User: The target is the flagellar biosynthesis repressor FlbT from Roseobacteraceae, possibly one domain of it, and the binder is a nanobody.

Target: MGLRLTLHANDRVIVNGSIIRNVNNSRIVIEIENHSDVLRGEEIITQSEATTPVRRLCYFIQVALASPADRDASLPKAYSALDEVSAALGGSQGENLEEARTALHTRNFYKALQCLRPVMAYEDRLLALAHLAE

Starting nanobody: QVQLQESGGGLVQAGGSLRLSCAASGITFDDNYMAWYRQTPGKQRERIAIIVDDGSKAYVDSVKGRFTISRDDAKNTMYLQMNSLIPEDTAVYYCNLIEFFGVRKKEFWGRGTQVTVSS

Structure prediction before any mutation:
Amino acid sequence: MGLRLTLHANDRVIVNGSIIRNVNNSRIVIEIENHSDVLRGEEIITQSEATTPVRRLCYFIQVALASPADRDASLPKAYSALDEVSAALGGSQGENLEEARTALHTRNFYKALQCLRPVMAYEDRLLALAHLAE
Amino acid sequence: QVQLQESGGGLVQAGGSLRLSCAASGITFDDNYMAWYRQTPGKQRERIAIIVDDGSKAYVDSVKGRFTISRDDAKNTMYLQMNSLIPEDTAVYYCNLIEFFGVRKKEFWGRGTQVTVSS
């Protein structure tokens, strides 16, 4: 069974580490016919968006996923960021964080990003509430 | 498309109460928070209360104990119960929603409702 993706103008998708961008001015539909690791545009973090500890962690894992050339430099940064996040959020998010660590150890970068989505949501709630305390 | 519409503003005597409503449509409700802001002429909008999708709330000090934010997800409506109103609460009150899509967020605003507190 294939996965169909609608890409609007300038939309990006990462498929098995390849970054694909729709360069047309109109939407296109592509189908990925075999099992693949896919990150859609709303899941892709740009460097400028990596402004929180969990987003920085996800950004370094995403670099490791998408760039074999940068992988060896990015993974130590990902582990360091994971340690920082674990120290801050490990109480309530410890299970998700340990699953992400296991996935990183086995180089399953897509799985690691999936494990971190709940952690990012938790971080966002904390930051939203903290805005009024700051 | 998310749309926000405030209601419940008006003129009230000091010491009185008002309840503001913000009706929202087009919300996906997965990861979001809603807030009330207020603005007096010549000043920037001030966020005064926030409620997140798990029901957690926070307030600025000037309204703590007097205002209560709440949401009714079945009606897609946020409320602000304003008690013990003082003339300094006079402002245009705005409904705000932040909705998260993956790693990104979108921000939506209502048109505002005037609250006037007379002495």

Where is the site?

Advisor: It spans a mostly acidic patch around target Glu42 to Glu49, nearby Arg55, and a helix bearing Asp124, Arg125, Ala128 and Leu129. Nanobody numbering is sequential along the chain. All structures and outcomes here are computational predictions, not assay results.

User: Is Val103Pro enhancing, neutral or detrimental for affinity?

Advisor: Enhancing, as predicted, so it becomes the working design. In CDR3, proline keeps valine's packing against target Glu43, Ile45 and Met120 and its backbone hydrogen bond to Arg55. A backbone bond to Glu42 gives way to packing. The ring may help by stiffening the loop.

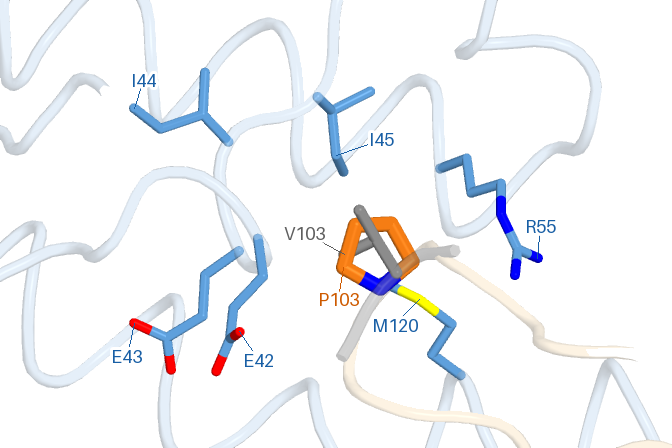
Val103Pro near target Glu42, Glu43, Ile45 and Arg55, with the old side chain gray, the new one orange and target residues blue. Here and below, any dashes link polar atoms that lie close in one sampled model; some don't hold up in repeat predictions, and the text doesn't count them.

User: What does Tyr59His do to complex formation?

Advisor: It is predicted to have little effect and is not kept. Either ring at this CDR2 position only grazes target Leu132.

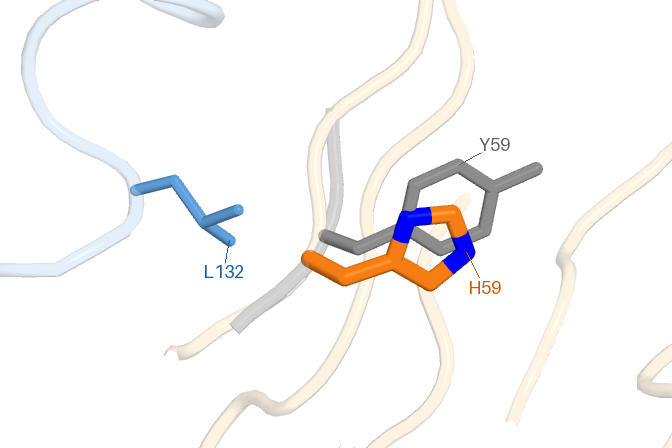
Tyr59His beside target Leu132.

User: Is Phe100Tyr an upgrade over the working design?

Advisor: Yes, a predicted upgrade, and it is kept. Both rings in CDR3 rest against target Asp124, whose charge may suit the more polar tyrosine. Binder Tyr33 and Arg47 also gain hydrogen bonds to the backbone of target Arg125 and Ala128, respectively.

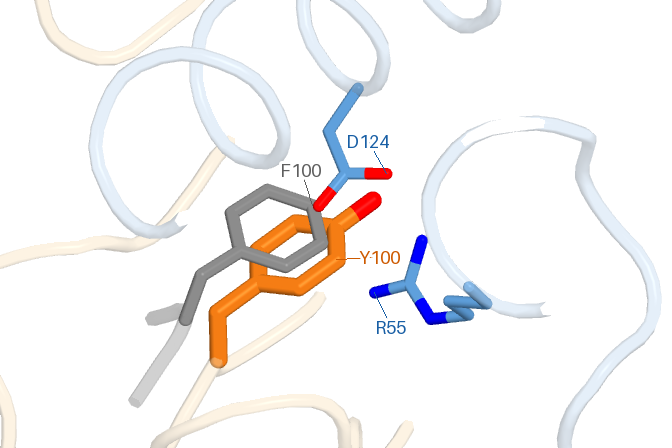
Phe100Tyr with target Arg55 and Asp124.

User: What is your verdict on Tyr33Arg + Lys57Leu + Gly102Asp?

Advisor: Very unfavourable; predicted binding falls sharply, with no reliable pose. In CDR1, Tyr33 lies against target Asp124, Arg125 and Ala128, while the other two positions hardly reach the target. Losing that ring is a plausible cause, as is placing aspartate near target Glu42, but neither is isolated.

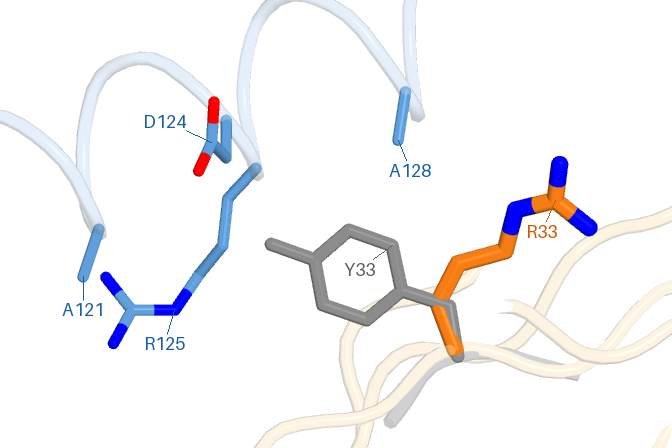
Tyr33Arg overlaid on the earlier pose, with target Asp124, Arg125 and Ala128.

User: How would you classify Lys106Glu?

Advisor: As strongly detrimental in the prediction, which finds no convincing complex. This CDR3 lysine has no stable target contact, so contacts do not explain the loss.

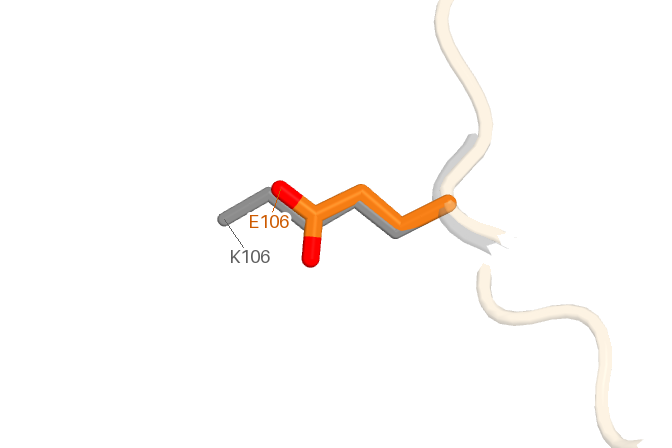
Lys106Glu overlaid on the earlier pose, with no target residue close enough to draw.

User: What do you predict for Val52Ile + Asp53Glu + Ser56Tyr?

Advisor: Complex formation is predicted to be disfavoured. These larger CDR2 residues keep the packing against target Arg125 and Leu129 and the salt bridge to Arg125. Binder Asp31 even gains a bridge to it, but Tyr33 and Arg47 lose their bonds to the helix backbone. The added bulk may shift the fit.

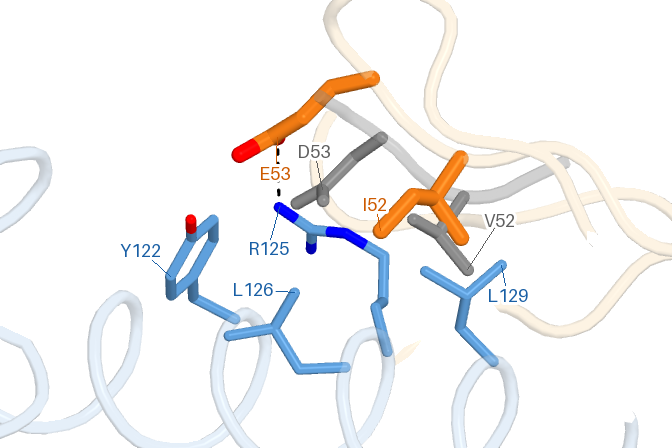
Val52Ile + Asp53Glu near target Arg125 and Leu129, with the old binder overlaid on the new pose.

User: Does Asn32Lys + Lys57Thr + Ala58Ser improve on the working design?

Advisor: Yes, it is a predicted upgrade, and all three carry forward. In CDR2, Ser58 keeps alanine's packing against target Leu129 and adds a hydrogen bond to its backbone, although binder Arg47 loses one to His131. Position 32 still has no steady contact, and 57 still just brushes Leu129. Serine's hydroxyl may be the reason, but it is not tested alone.

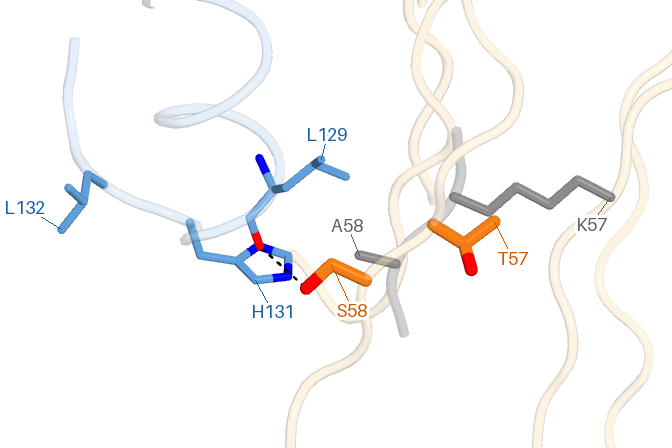
Ala58Ser + Lys57Thr near target Leu129, His131 and Leu132.

User: What is the verdict on Lys106Glu in this background?

Advisor: Unfavourable; predicted binding goes down, though less steeply than before. Neither side chain holds a target contact, and binder Arg47 stops packing against target His131. Both results could reflect repulsion from the acidic patch at a distance.

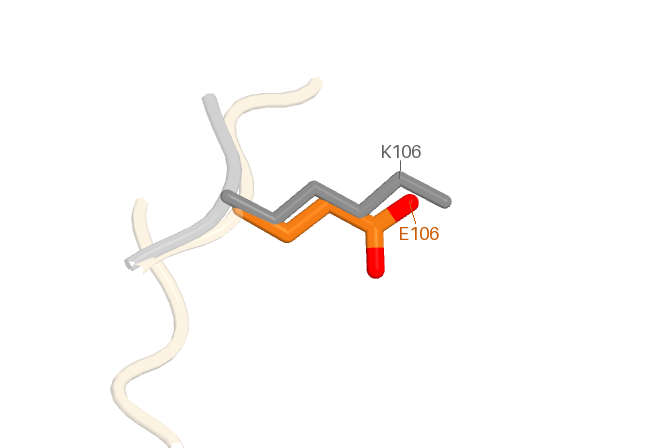
Lys106Glu, with no target residue near enough to show.

User: Is Asp54Glu enhancing, neutral or detrimental?

Advisor: Strongly detrimental in the model, leaving no dependable pose. In the working design, this CDR2 aspartate forms a salt bridge with target Arg125. Glutamate keeps the charge, so its extra length or different backbone preference probably matters.

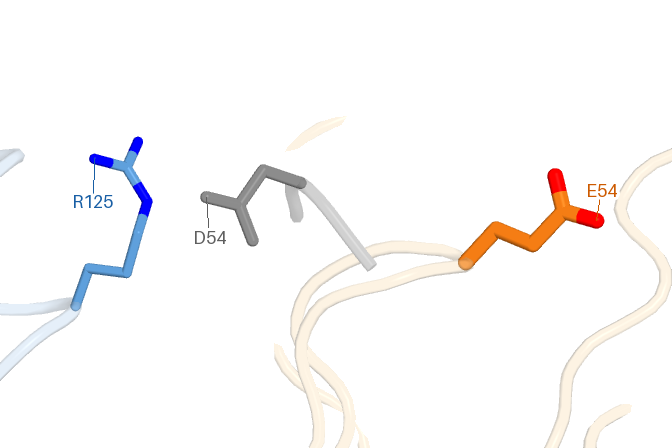
Asp54Glu overlaid on the earlier pose, with target Arg125.

User: How does Met34Leu + Ser56Asn + Phe101Lys affect complex formation?

Advisor: It is predicted to favour it, and this variant becomes the working design. Position 34 stays out of contact, and Asn56 meets target Leu129 as serine does. In CDR3, Lys101 comes just within reach of target Glu42, where phenylalanine has no steady contact. Charge attraction may help, but the three cannot be separated.

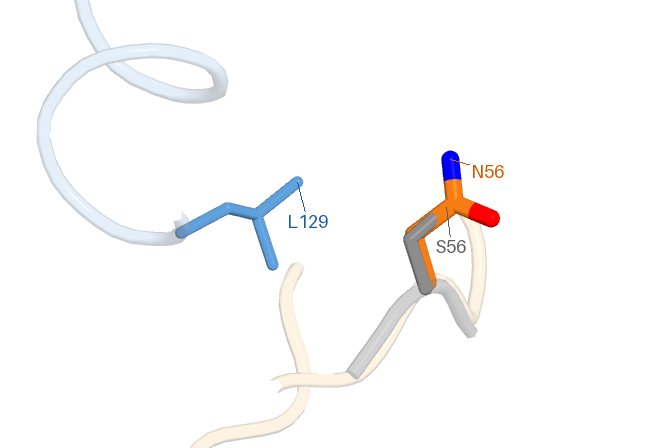
Ser56Asn beside target Leu129.

User: Is Thr57Pro an upgrade?

Advisor: No, it is a large predicted downgrade. Threonine's own touch on target Leu129 is slight, but with proline, neighbouring Asn56 and Ser58 also lose hold of that leucine. New packing against target Leu132 and Met120 does not compensate. Proline probably distorts this stretch of CDR2.

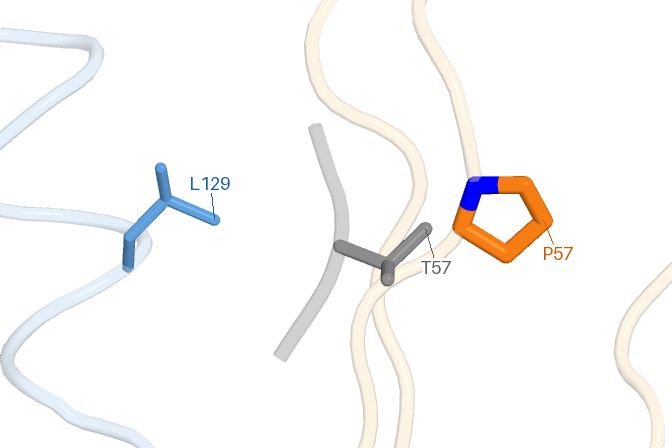
Thr57Pro beside target Leu129.

User: What verdict would you give Asp53Pro + Tyr59Lys + Arg104Tyr?

Advisor: Very unfavourable; predicted binding drops steeply and the pose becomes uncertain. The variant removes two salt bridges, binder Asp53 to target Arg125 and binder Arg104 to target Glu49. Arg104 also bonds to the backbone of Glu42 and Ile44, whereas Tyr59 only skims His131. Either charge loss could be responsible.

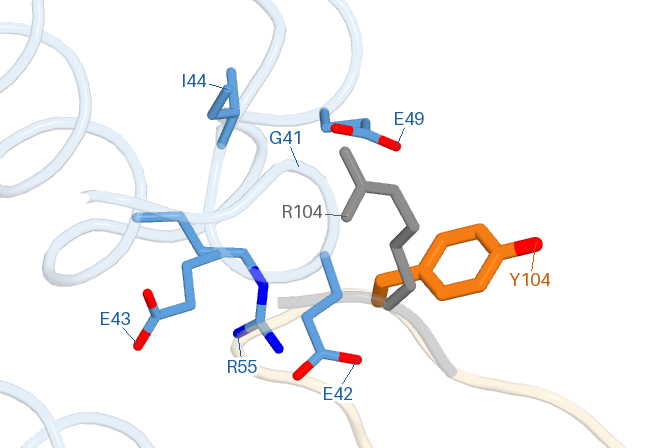
Arg104Tyr overlaid on the earlier pose, with target Glu42, Ile44 and Glu49.

User: How would you classify Val52Ala + Asp53Thr + Thr57Pro?

Advisor: Strongly detrimental by prediction, with no trustworthy pose. Alanine offers less surface to target Arg125 and Leu129, and threonine cannot form the salt bridge to Arg125. However, Thr57Pro is damaging alone, so the other two cannot be judged here.

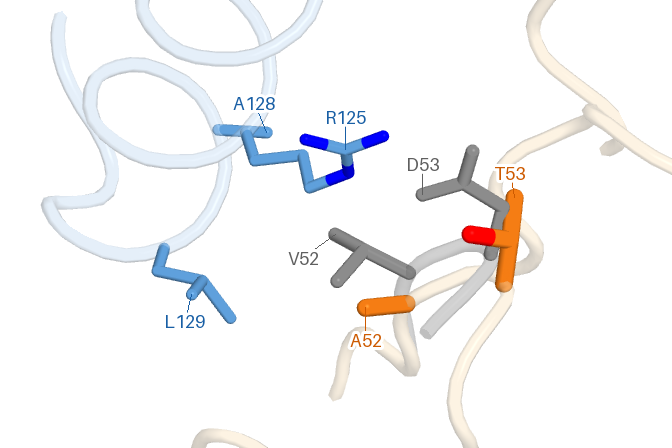
Val52Ala + Asp53Thr overlaid on the earlier pose, with target Arg125, Ala128 and Leu129.

User: What outcome do you expect from Tyr100Arg?

Advisor: Complex formation is predicted to be about unchanged, so tyrosine stays. Arginine keeps the packing against target Asp124, adds a salt bridge to it and reaches Ala121. The cost of desolvating and ordering a flexible, charged side chain may cancel that gain.

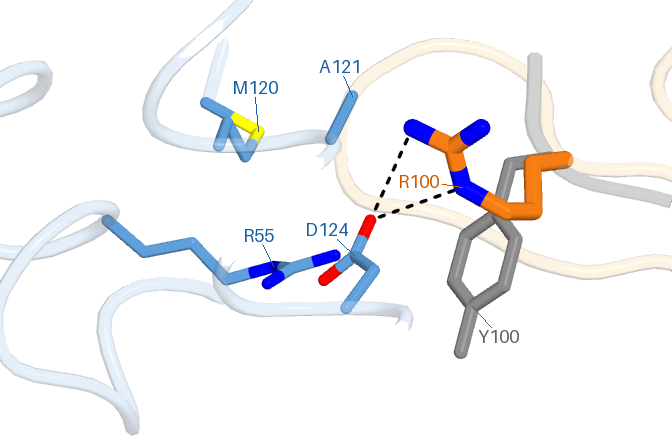
Tyr100Arg with target Arg55, Ala121 and Asp124.

User: Is Val52His an upgrade over the working design?

Advisor: No, it is a large predicted downgrade, without a credible pose. Valine nestles against target Arg125 and Leu129, in a space probably too tight and nonpolar for histidine.

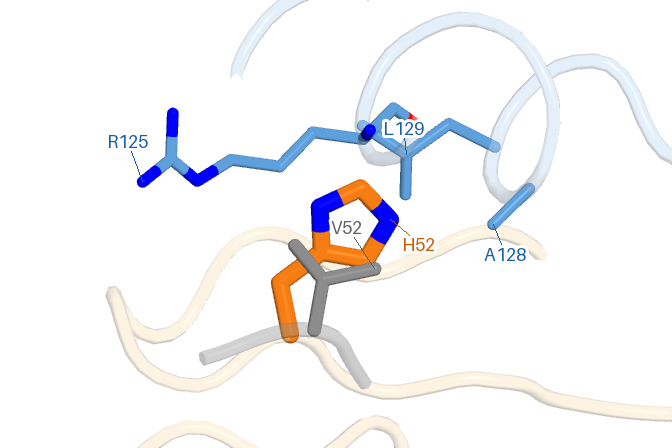
Val52His overlaid on the earlier pose, with target Arg125, Ala128 and Leu129.

User: Which design is best overall?

Advisor: The one carrying Asn32Lys + Met34Leu + Ser56Asn + Lys57Thr + Ala58Ser + Phe100Tyr + Phe101Lys + Val103Pro. It is predicted to bind far better than the starting nanobody, with a confidently modelled interface.

Final design: QVQLQESGGGLVQAGGSLRLSCAASGITFDDKYLAWYRQTPGKQRERIAIIVDDGNTSYVDSVKGRFTISRDDAKNTMYLQMNSLIPEDTAVYYCNLIEYKGPRKKEFWGRGTQVTVSS

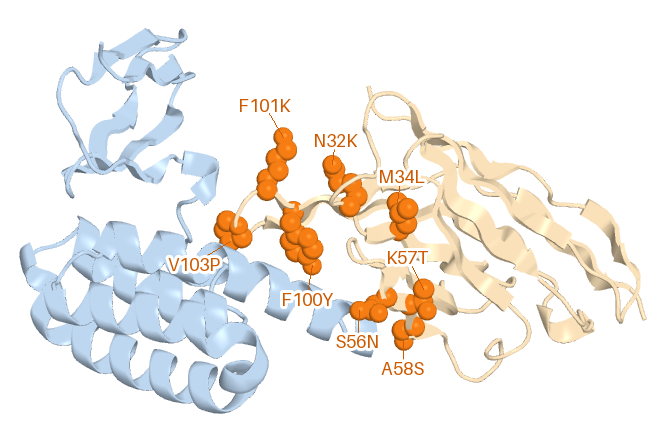
The whole final complex, with the target pale blue, the binder pale orange and side chains that differ from the start as orange spheres.

User: What does this target want from a binder?

Advisor: The predictions favour a grip on both parts of the site. Along the target helix, that means the binder's aromatic Tyr33 against Asp124, Arg125 and Ala128, with Ile50 also on Ala128, and a compact nonpolar Val52 against Arg125 and Leu129. Short acidic side chains at binder 53 and 54 suit target Arg125. Binder Arg47 and Ser58 supply hydrogen bonds to the target backbone, and position 100 takes tyrosine or arginine opposite Asp124.

At the acidic patch, they favour binder Pro103 against target Glu43 and Ile45, with the positive Arg104 paired to Glu49. They disfavour proline at binder 57, histidine at 52, glutamate at 54 or 106, and enlarging 52, 53 and 56 together. Variants replacing Tyr33, Asp53 or Arg104 also fare poorly, though only ever alongside other substitutions.